Scientist: The target is bS16, a protein of the small ribosomal subunit, from a Deltaproteobacteria bacterium. Its sequence is: MAVMIRFARAGTKKKPFFHVVAADKEACRDGKYLERLGTYNPKLKVEERFKVDMDATQAWIKKGAKVSETVGHLLKAASKSK

The starting binder is a nanobody, numbered sequentially along its chain: QVQLQESGGGLVQPGGSLRLSCTASESFLLIFRMGWYRQISGKERELVARIFFLNDSTDYSDSVKGRFTITRDNTKNTVYLQMNSLKRGDTAVYYCNAIDLGGYGEENIWGQGTQVTVSS

Here is the predicted structure of the unmutated complex.
């Protein structure tokens, strides 16, 4: 099973809001993910947009999960601010 | 869905400079990052430069570091690629690319490409 850490769209078509999820790469549908790891709300202040369970996320990465470019950048930025 | 308009390609001698522009049809509010990729004839597309809109951090491929600079103008929804000290090996079709969050998810949006030719 190939696991990807990525955004899963929530909210409405005109008000994007995202869950950060661990999901099977073959699963393309909403609502089918292995674990919810956090949120991203692009309408908030930059420092408040991204919230993630870093421990759970790193555990998936250790198990071989791949990370989308978007979430990867956010994880890198979050690590530097701590 | 955002659309990208590229300009600035052309023919230039080795050592010369060009400035590429890429304008997004929508404001940058829901664009996560923009960048430039190039396709050298017979090869796959490769990253040249990208800028992340969260913190304006930039990444460059090793082959262009020190010669190319990516910048953005938020008021014009435009990113620029300043290409200095051009070499024959920089000859390629250059594509603007964006990660857009405003559509149905994380979507890669591509421009049509602009030819850059470095020839003496």
């Amino acid at each position: 099973m190939a696991v990807m850490i990525r955004f899963a769209r929530a909210g409405t078509k005109k008000k994007p809001f995202f869950h950060v999820v661990a999901a099977d790469k073959e699963a393309c549908r909403d609502g089918k993910y292995l674990e919810r790891l956090g949120t991203y709300n692009p309408k908030l202040k930059v420092e408040e947009r991204f919230k993630v369970d870093m421990d759970a996320t790193q555990a998936w990465i250790k198990k071989g999960a791949k990370v989308s470019e978007t979430v990867g950048h956010l994880l890198k930025a979050a690590s530097k601010s701590k | 869905q955002v659309q990208l308009q590229e300009s600035g390609g052309g023919l230039v001698q080795p050592g010369g400079s060009l400035r590429l522009s890429c304008t997004a049809s929508e404001s940058f509010l829901l664009i996560f990052r923009m960048g430039w990729y190039r396709q050298i004839s017979g090869k796959e597309r490769e990253l040249v430069a990208r800028i992340f809109f969260l913190n304006d951090s930039t990444d460059y491929s090793d082959s262009v570091k020190g010669r190319f600079t990516i910048t953005r103008d938020n008021t014009k929804n435009t990113v620029y690629l300043q290409m200095n000290s051009l070499k024959r090996g920089d000859t390629a079709v250059y594509y603007c690319n964006a990660i857009d969050l405003g559509g149905y998810g994380e979507e890669n949006i591509w421009g049509q490409g602009t030819q850059v030719t470095v020839s003496s």

What is the site like?

Colleague: It spans target strands carrying F7, R9, F18 and Y40, loops with P16 and P42, and helical residues including R49, E69, T70, H73 and L74. All structures and outcomes here are computed, and none is a measurement.

Scientist: Call the best design so far the template. What do the substitutions F32H in CDR1 and E106M in CDR3 do?

Colleague: Predicted affinity falls sharply, and the variant has no reliable pose. In the template, F32 lies against the target's T70, H73 and L74, while E106 hydrogen-bonds to its S68, T70 and F7 backbone. Histidine is more polar than phenylalanine and methionine lacks a carboxylate, so either could be responsible.

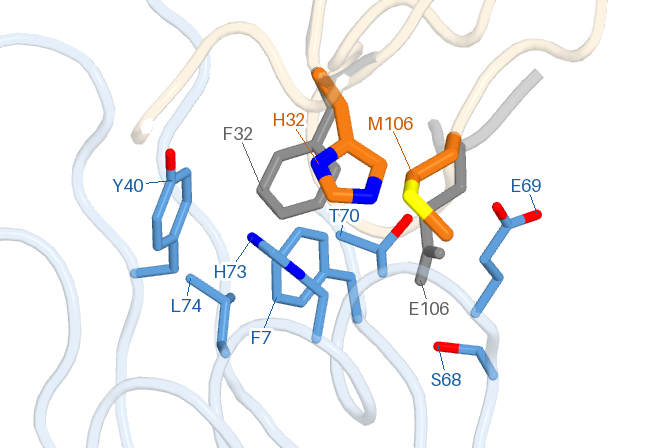
F32H and E106M overlaid on the template's pose near target F7, S68, T70 and H73, with old side chains gray, new ones orange and target residues blue. Dashes in these pictures mark polar contacts in a single prediction; a bond that most other predictions lack is treated as absent in the text.

Scientist: What about F32S with L101Q in CDR3?

Colleague: Again predicted affinity falls steeply, with no dependable pose. The binder's L101 normally nestles against the target's aromatic F7, F18 and Y40. Both substitutions put polar groups where hydrophobic ones sat, which probably suits these surfaces poorly.

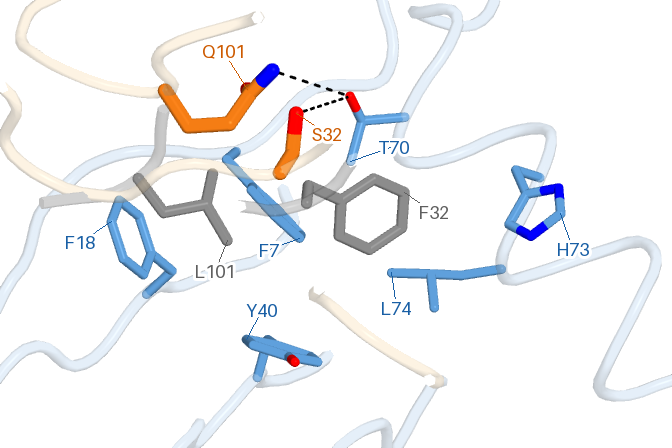
F32S and L101Q near target F7, F18, Y40 and H73.

Scientist: And L30K in CDR1 with I99T in CDR3?

Colleague: They bring a large fall in predicted affinity and leave the binding mode unresolved. L30 rested on the target's P16 and P42, and I99 against its E69. Lysine may be unwelcome beside prolines and the target's basic R9, while threonine offers less nonpolar surface.

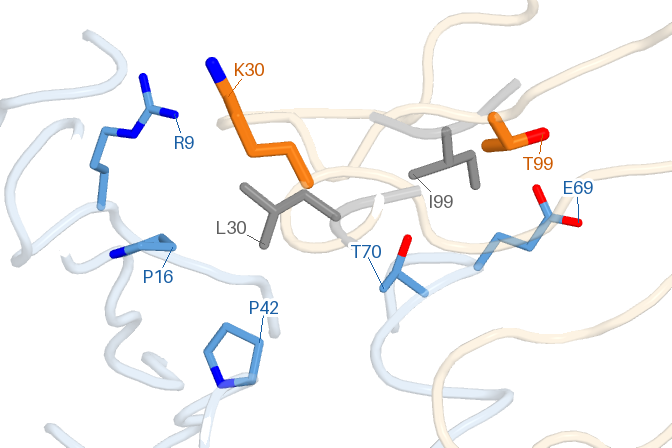
L30K and I99T near target R9, P16, P42 and E69.

Scientist: How does L29D in CDR1 fare with G103Q in CDR3?

Colleague: Predicted affinity rises, and this variant becomes the template. The contacts don't explain why. Binder position 29 has no lasting contact either way, and Q103 trades glycine's backbone hydrogen bond to target R9 for a glancing touch on R9 and K13. The binder's E106 also loses its bond to S68.

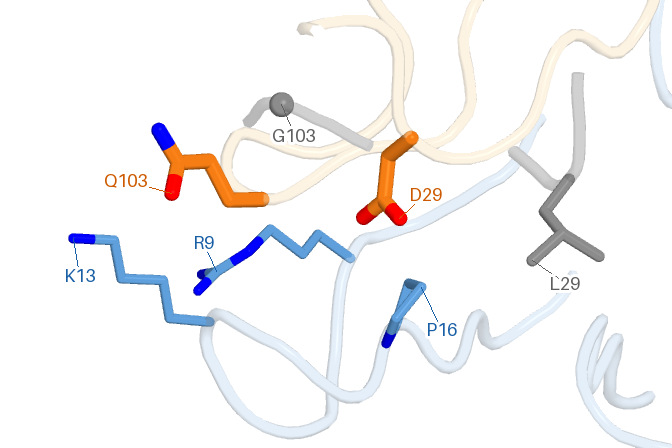
L29D and G103Q near target R9, K13 and P16.

Scientist: What happens with R50S and F52Y in CDR2?

Colleague: Predicted affinity falls a long way, and no convincing pose emerges. R50 formed a salt bridge with the target's E69, and F52 leaned on its E69 and H73. Serine cannot supply that charge and tyrosine adds a hydroxyl to accommodate, but their effects can't be separated.

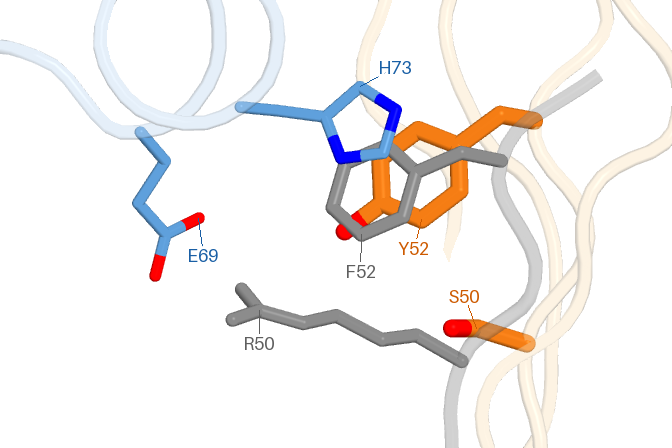
R50S and F52Y beside target E69 and H73.

Scientist: Suppose we pair R33L in CDR1 with F52W?

Colleague: Predicted affinity falls, so the template stays. Leucine gives up R33's salt bridge to the target's E69, while the larger W52 adds contact with T70. The pose shifts: binder D29 pairs with target K13 and R29, but F32 leaves H73 and L74. The losses along that helix may outweigh the gains.

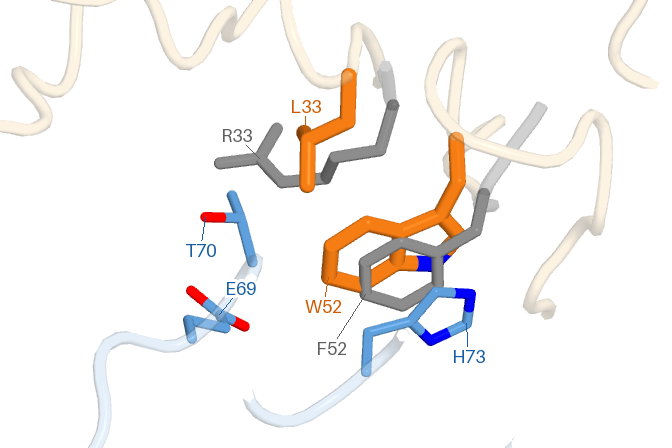
R33L and F52W beside target E69, T70 and H73.

Scientist: What about L30F and E106D, together with L54S and D56G in CDR2?

Colleague: Here predicted affinity rises, and all four are carried forward. The pose shifts, and where L30 touched the target's P42, F30 spreads across R9, K13, P16 and F18, a plausible bed for an aromatic ring. S54 swaps leucine's contacts with target V46 and R49 for a backbone hydrogen bond to R49. The shorter D106 keeps a bond to T70 and adds one to its backbone, while position 56 stays out of contact. Binder E26 gains a salt bridge to R9 as R50 loses its bridge to E69. No single substitution can take the credit.

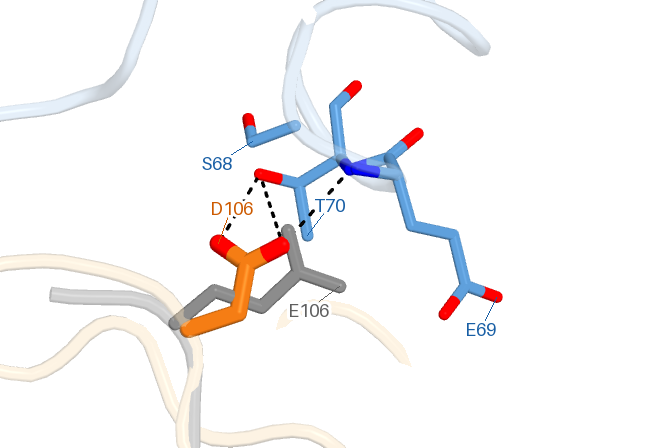
E106D near target S68, E69 and T70, with the old binder overlaid on the new pose.

Scientist: And E26Y in CDR1, with S54E, L101N and D106H?

Colleague: Predicted affinity falls heavily, with no trustworthy pose. Tyrosine cannot keep E26's salt bridge to target R9, asparagine is a polar replacement on the aromatic patch, and histidine removes the carboxylate by T70. Glutamate also adds bulk where S54 meets R49. Any of these might contribute.

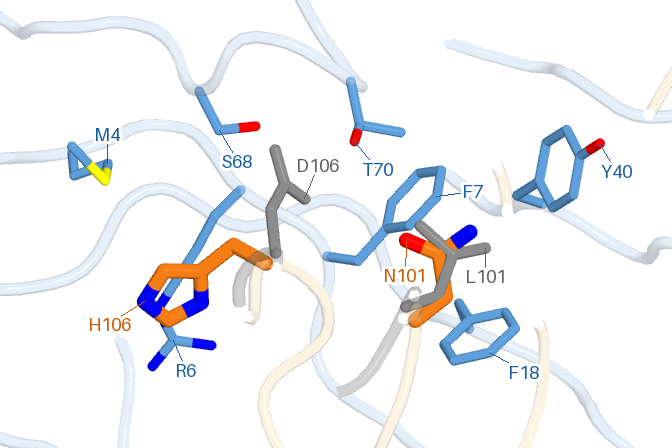
L101N and D106H near target F7, F18, Y40 and T70.

Scientist: What comes of F52S with I99L?

Colleague: Predicted affinity is about unchanged, and the template is retained. Serine loses F52's contact with the target's H73, while L99 settles against E69 and T70, which isoleucine only grazed. Binder L101 slips off Y40. Gains and losses may cancel, or the ring at 52 may matter little in this pose.

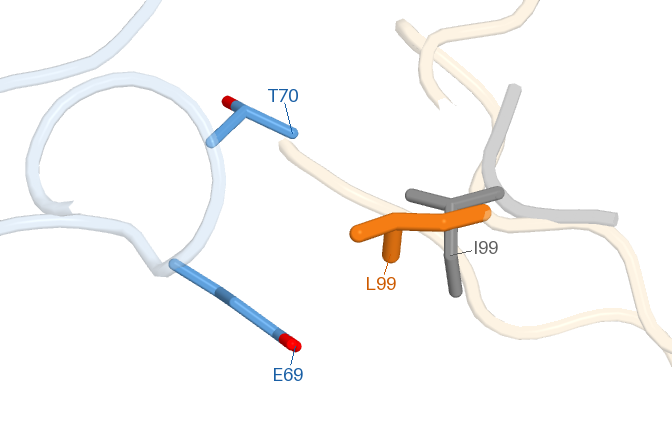
I99L beside target E69 and T70.

Scientist: How about F32L, S54Q, N55L and D106Y?

Colleague: The fall in predicted affinity is large, and the binder cannot be placed with confidence. Leucine removes F32's ring from the target's helix, and bulky tyrosine replaces the aspartate bonded to T70. Both seem plausible causes, though the CDR2 substitutions near target V46 and R49 may contribute.

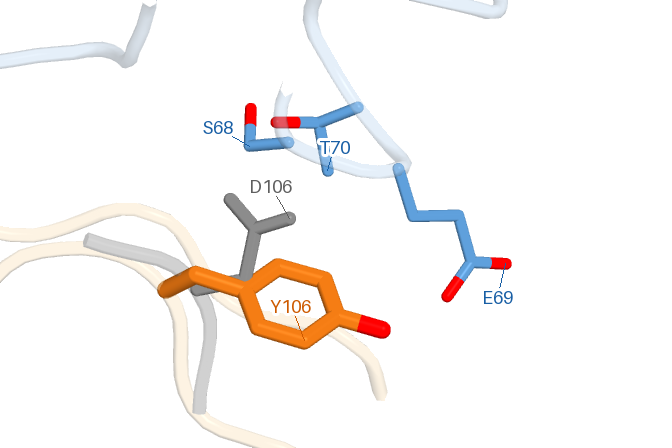
D106Y overlaid on the template's pose near target S68, E69 and T70.

Scientist: And F30S, with Y104F and D106E in CDR3?

Colleague: Predicted affinity falls sharply. Serine abandons F30's whole patch on the target, and the binder's E26 loses its salt bridge to R9. F104 reaches target R29, where tyrosine only skimmed R6 and F7, and E106 bonds to S68 and T70, yet these don't compensate. The weakened CDR1 contact is a likely cause.

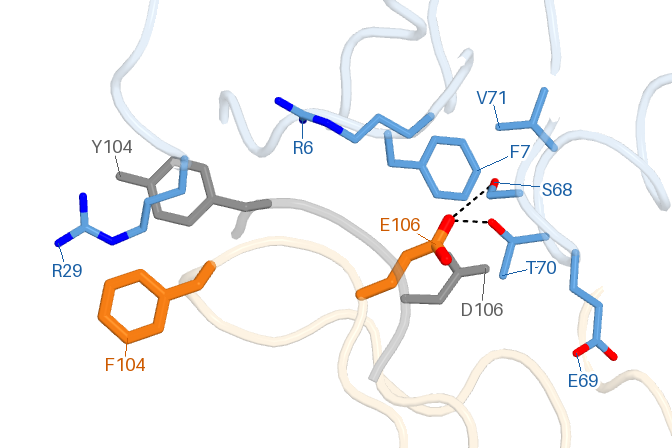
Y104F and D106E near target F7, R29, S68 and T70.

Scientist: What if F32L, F52L and F53L accompany Y104N?

Colleague: Predicted affinity falls far below the template's, with no credible pose. F53 bonded to target R49 through backbone, Y104 made only slight contact, and F52 was replaced earlier without a net cost. That points toward F32's fit against target T70, H73 and L74, although removing so many rings could also reshape the loops.

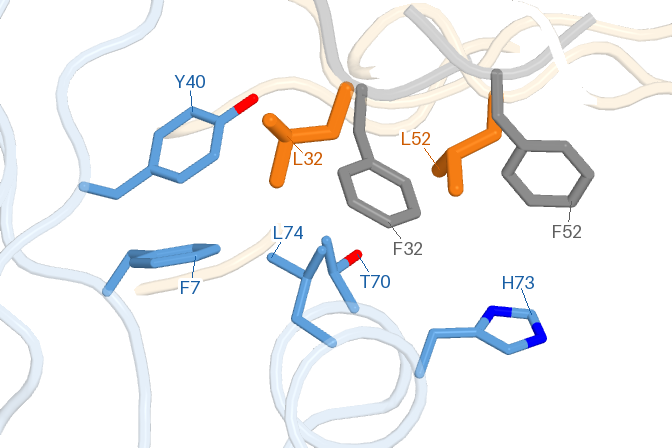
F32L and F52L near target T70, H73 and L74.

Scientist: What about restoring starting residues through D29L, F30L, Q103G and D106E?

Colleague: That gives a steep fall in predicted affinity. In the template, D29 lies against the target's P16 and P42 and forms a salt bridge with K43; leucine does neither. L30 keeps only P16, and binder E26 loses R9. G103 loses glutamine's light contacts, while E106 still bonds to T70. Again, CDR1 seems to matter.

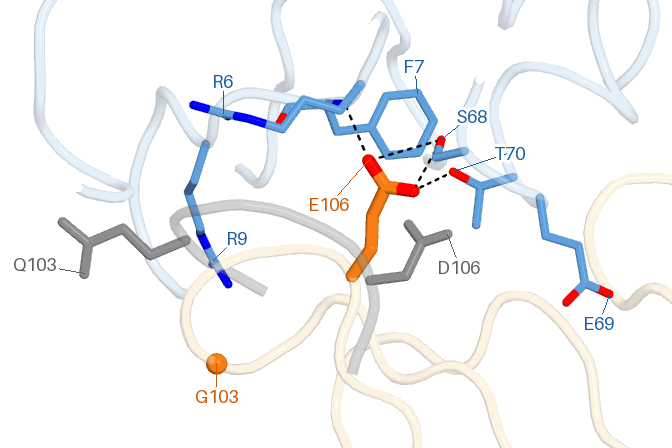
Q103G and D106E near target R9, S68 and T70.

Scientist: How do N55D in CDR2 and I99L and D100E in CDR3 fare?

Colleague: Predicted affinity rises, making this the new template. L99 again sits against the target's E69 and T70, perhaps because its branching fits better than isoleucine's. D55, like asparagine, only brushes target V46 and R49, and E100 loses a faint contact with R9. Extra negative charge near R49 might help, but nothing isolates the cause.

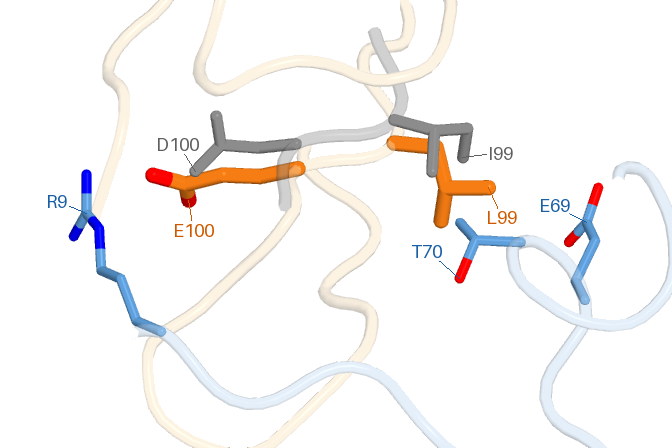
I99L and D100E near target R9, E69 and T70.

Scientist: And D55E with D106P?

Colleague: Predicted affinity falls markedly. The longer E55 gains a hydrogen bond to the target's H73, but proline, though still touching T70, loses D106's bonds to T70 and the E69 backbone. It has neither a carboxylate nor a backbone NH, and its rigidity may distort CDR3. Binder L99 also leaves E69, and E26 leaves R9.

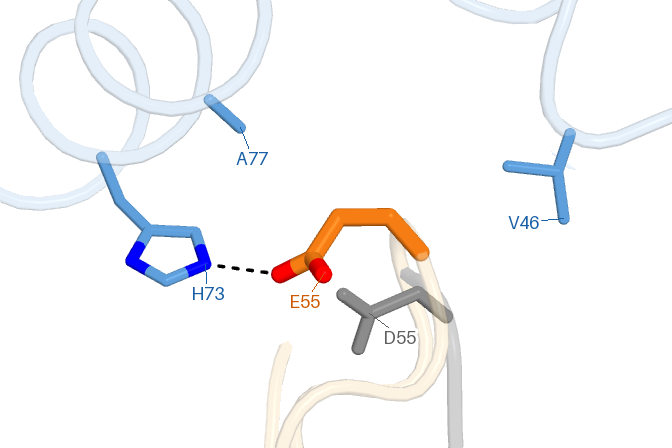
D55E near target V46, H73 and A77.

Scientist: What do F30Y, F32V, S54T and D106E do?

Colleague: A large fall in predicted affinity follows. Y30 adds a bond to the target's T12 backbone but loses K13, and T54 gains contact with Y40 and L74. However, V32 reaches only T70, and E106 brings its negative charge close to target E69. Lost coverage and charge repulsion may both count, along with the loss of binder E26's salt bridge.

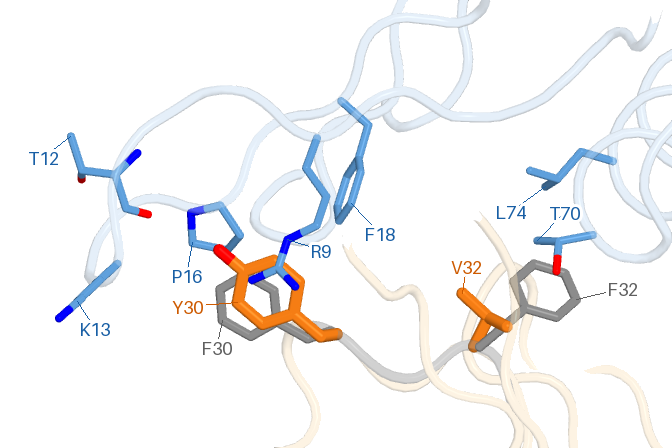
F30Y and F32V near target R9, T12, F18 and T70.

Scientist: What about D29S, F32T and R33Y, all in CDR1?

Colleague: Predicted affinity falls substantially. S29 keeps the target's P16 but loses P42 and the K43 salt bridge. T32 hydrogen-bonds to T70 but leaves H73 and L74, and Y33 turns the salt bridge with E69 into a hydrogen bond. The new bonds appear to be poor replacements for charge pairing and a broad ring.

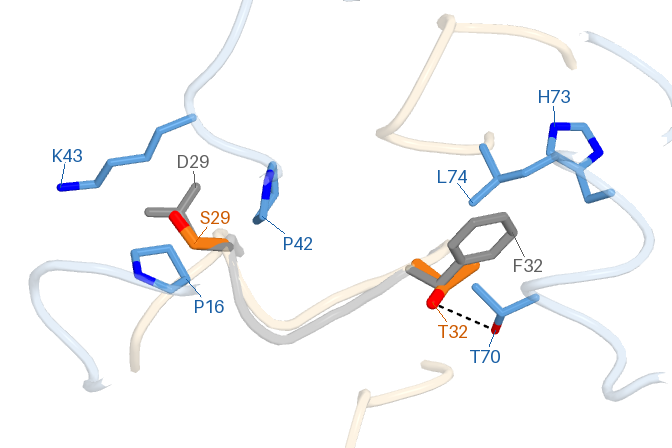
D29S and F32T near target P16, K43, T70 and H73.

Scientist: And S54D, L99W and D106R?

Colleague: Predicted affinity falls drastically, and the pose is uncertain. Tryptophan may be too big where L99 meets the target's E69 and T70, and arginine cannot accept hydrogen bonds as D106 does. Aspartate at 54 might suit target R49, but any benefit is hidden.

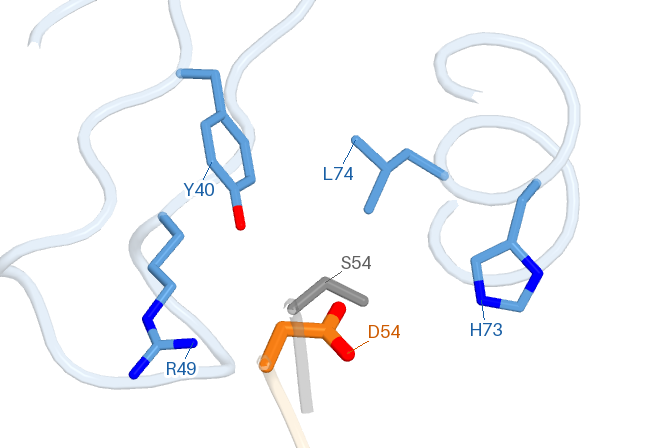
S54D near target Y40, R49, H73 and L74.

Scientist: What happens with L101N and G105T in CDR3?

Colleague: Predicted affinity falls a great deal. N101 keeps the target's F7 and F18 but loses Y40 and T70, while T105 loses glycine's light touch on R6 and F7. Binder D106 gives up its bonds to T70 and ends up near the like-charged E69. Either a polar residue on the aromatic patch or lost glycine flexibility could unsettle the loop.

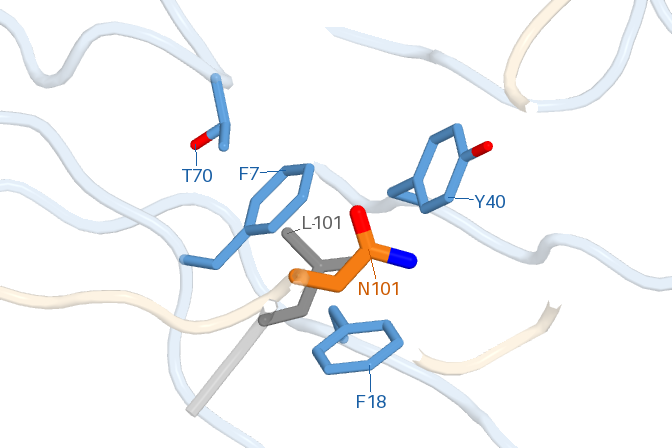
L101N near target F7, F18, Y40 and T70.

Scientist: Which design comes out best overall?

Colleague: The template carrying L29D, L30F, L54S, N55D, D56G, I99L, D100E, G103Q and E106D. Its predicted affinity is far above the start's, and its interface is confidently modelled: QVQLQESGGGLVQPGGSLRLSCTASESFDFIFRMGWYRQISGKERELVARIFFSDGSTDYSDSVKGRFTITRDNTKNTVYLQMNSLKRGDTAVYYCNALELGQYGDENIWGQGTQVTVSS

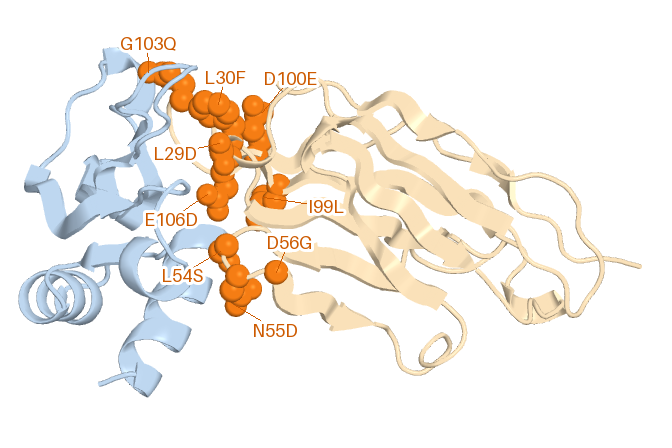
The final complex, with target pale blue, binder pale orange and side chains that differ from the start as orange spheres.

Scientist: So what does this target want from a binder?

Colleague: The predictions favor hydrophobic contact from phenylalanine at binder position 30, against target R9, K13, P16 and F18; phenylalanine at 32, against T70, H73 and L74; and leucine at 101, against F7, F18 and Y40. Leucine at 99 fits beside the target's E69 and T70.

Around these they favor complementary charges: binder E26 with target R9, D29 with K43, and R33 with E69. A short acidic side chain at 106 hydrogen-bonds to T70, and the binder's backbone at 53 and 54 holds R49.

They disfavor replacing F32, putting polar residues at 101, shrinking F30, and placing bulky, basic or proline residues at 106. Because substitutions always came in groups, these preferences are inferences, but new hydrogen bonds repeatedly fail to rescue predicted affinity when the main contacts are lost.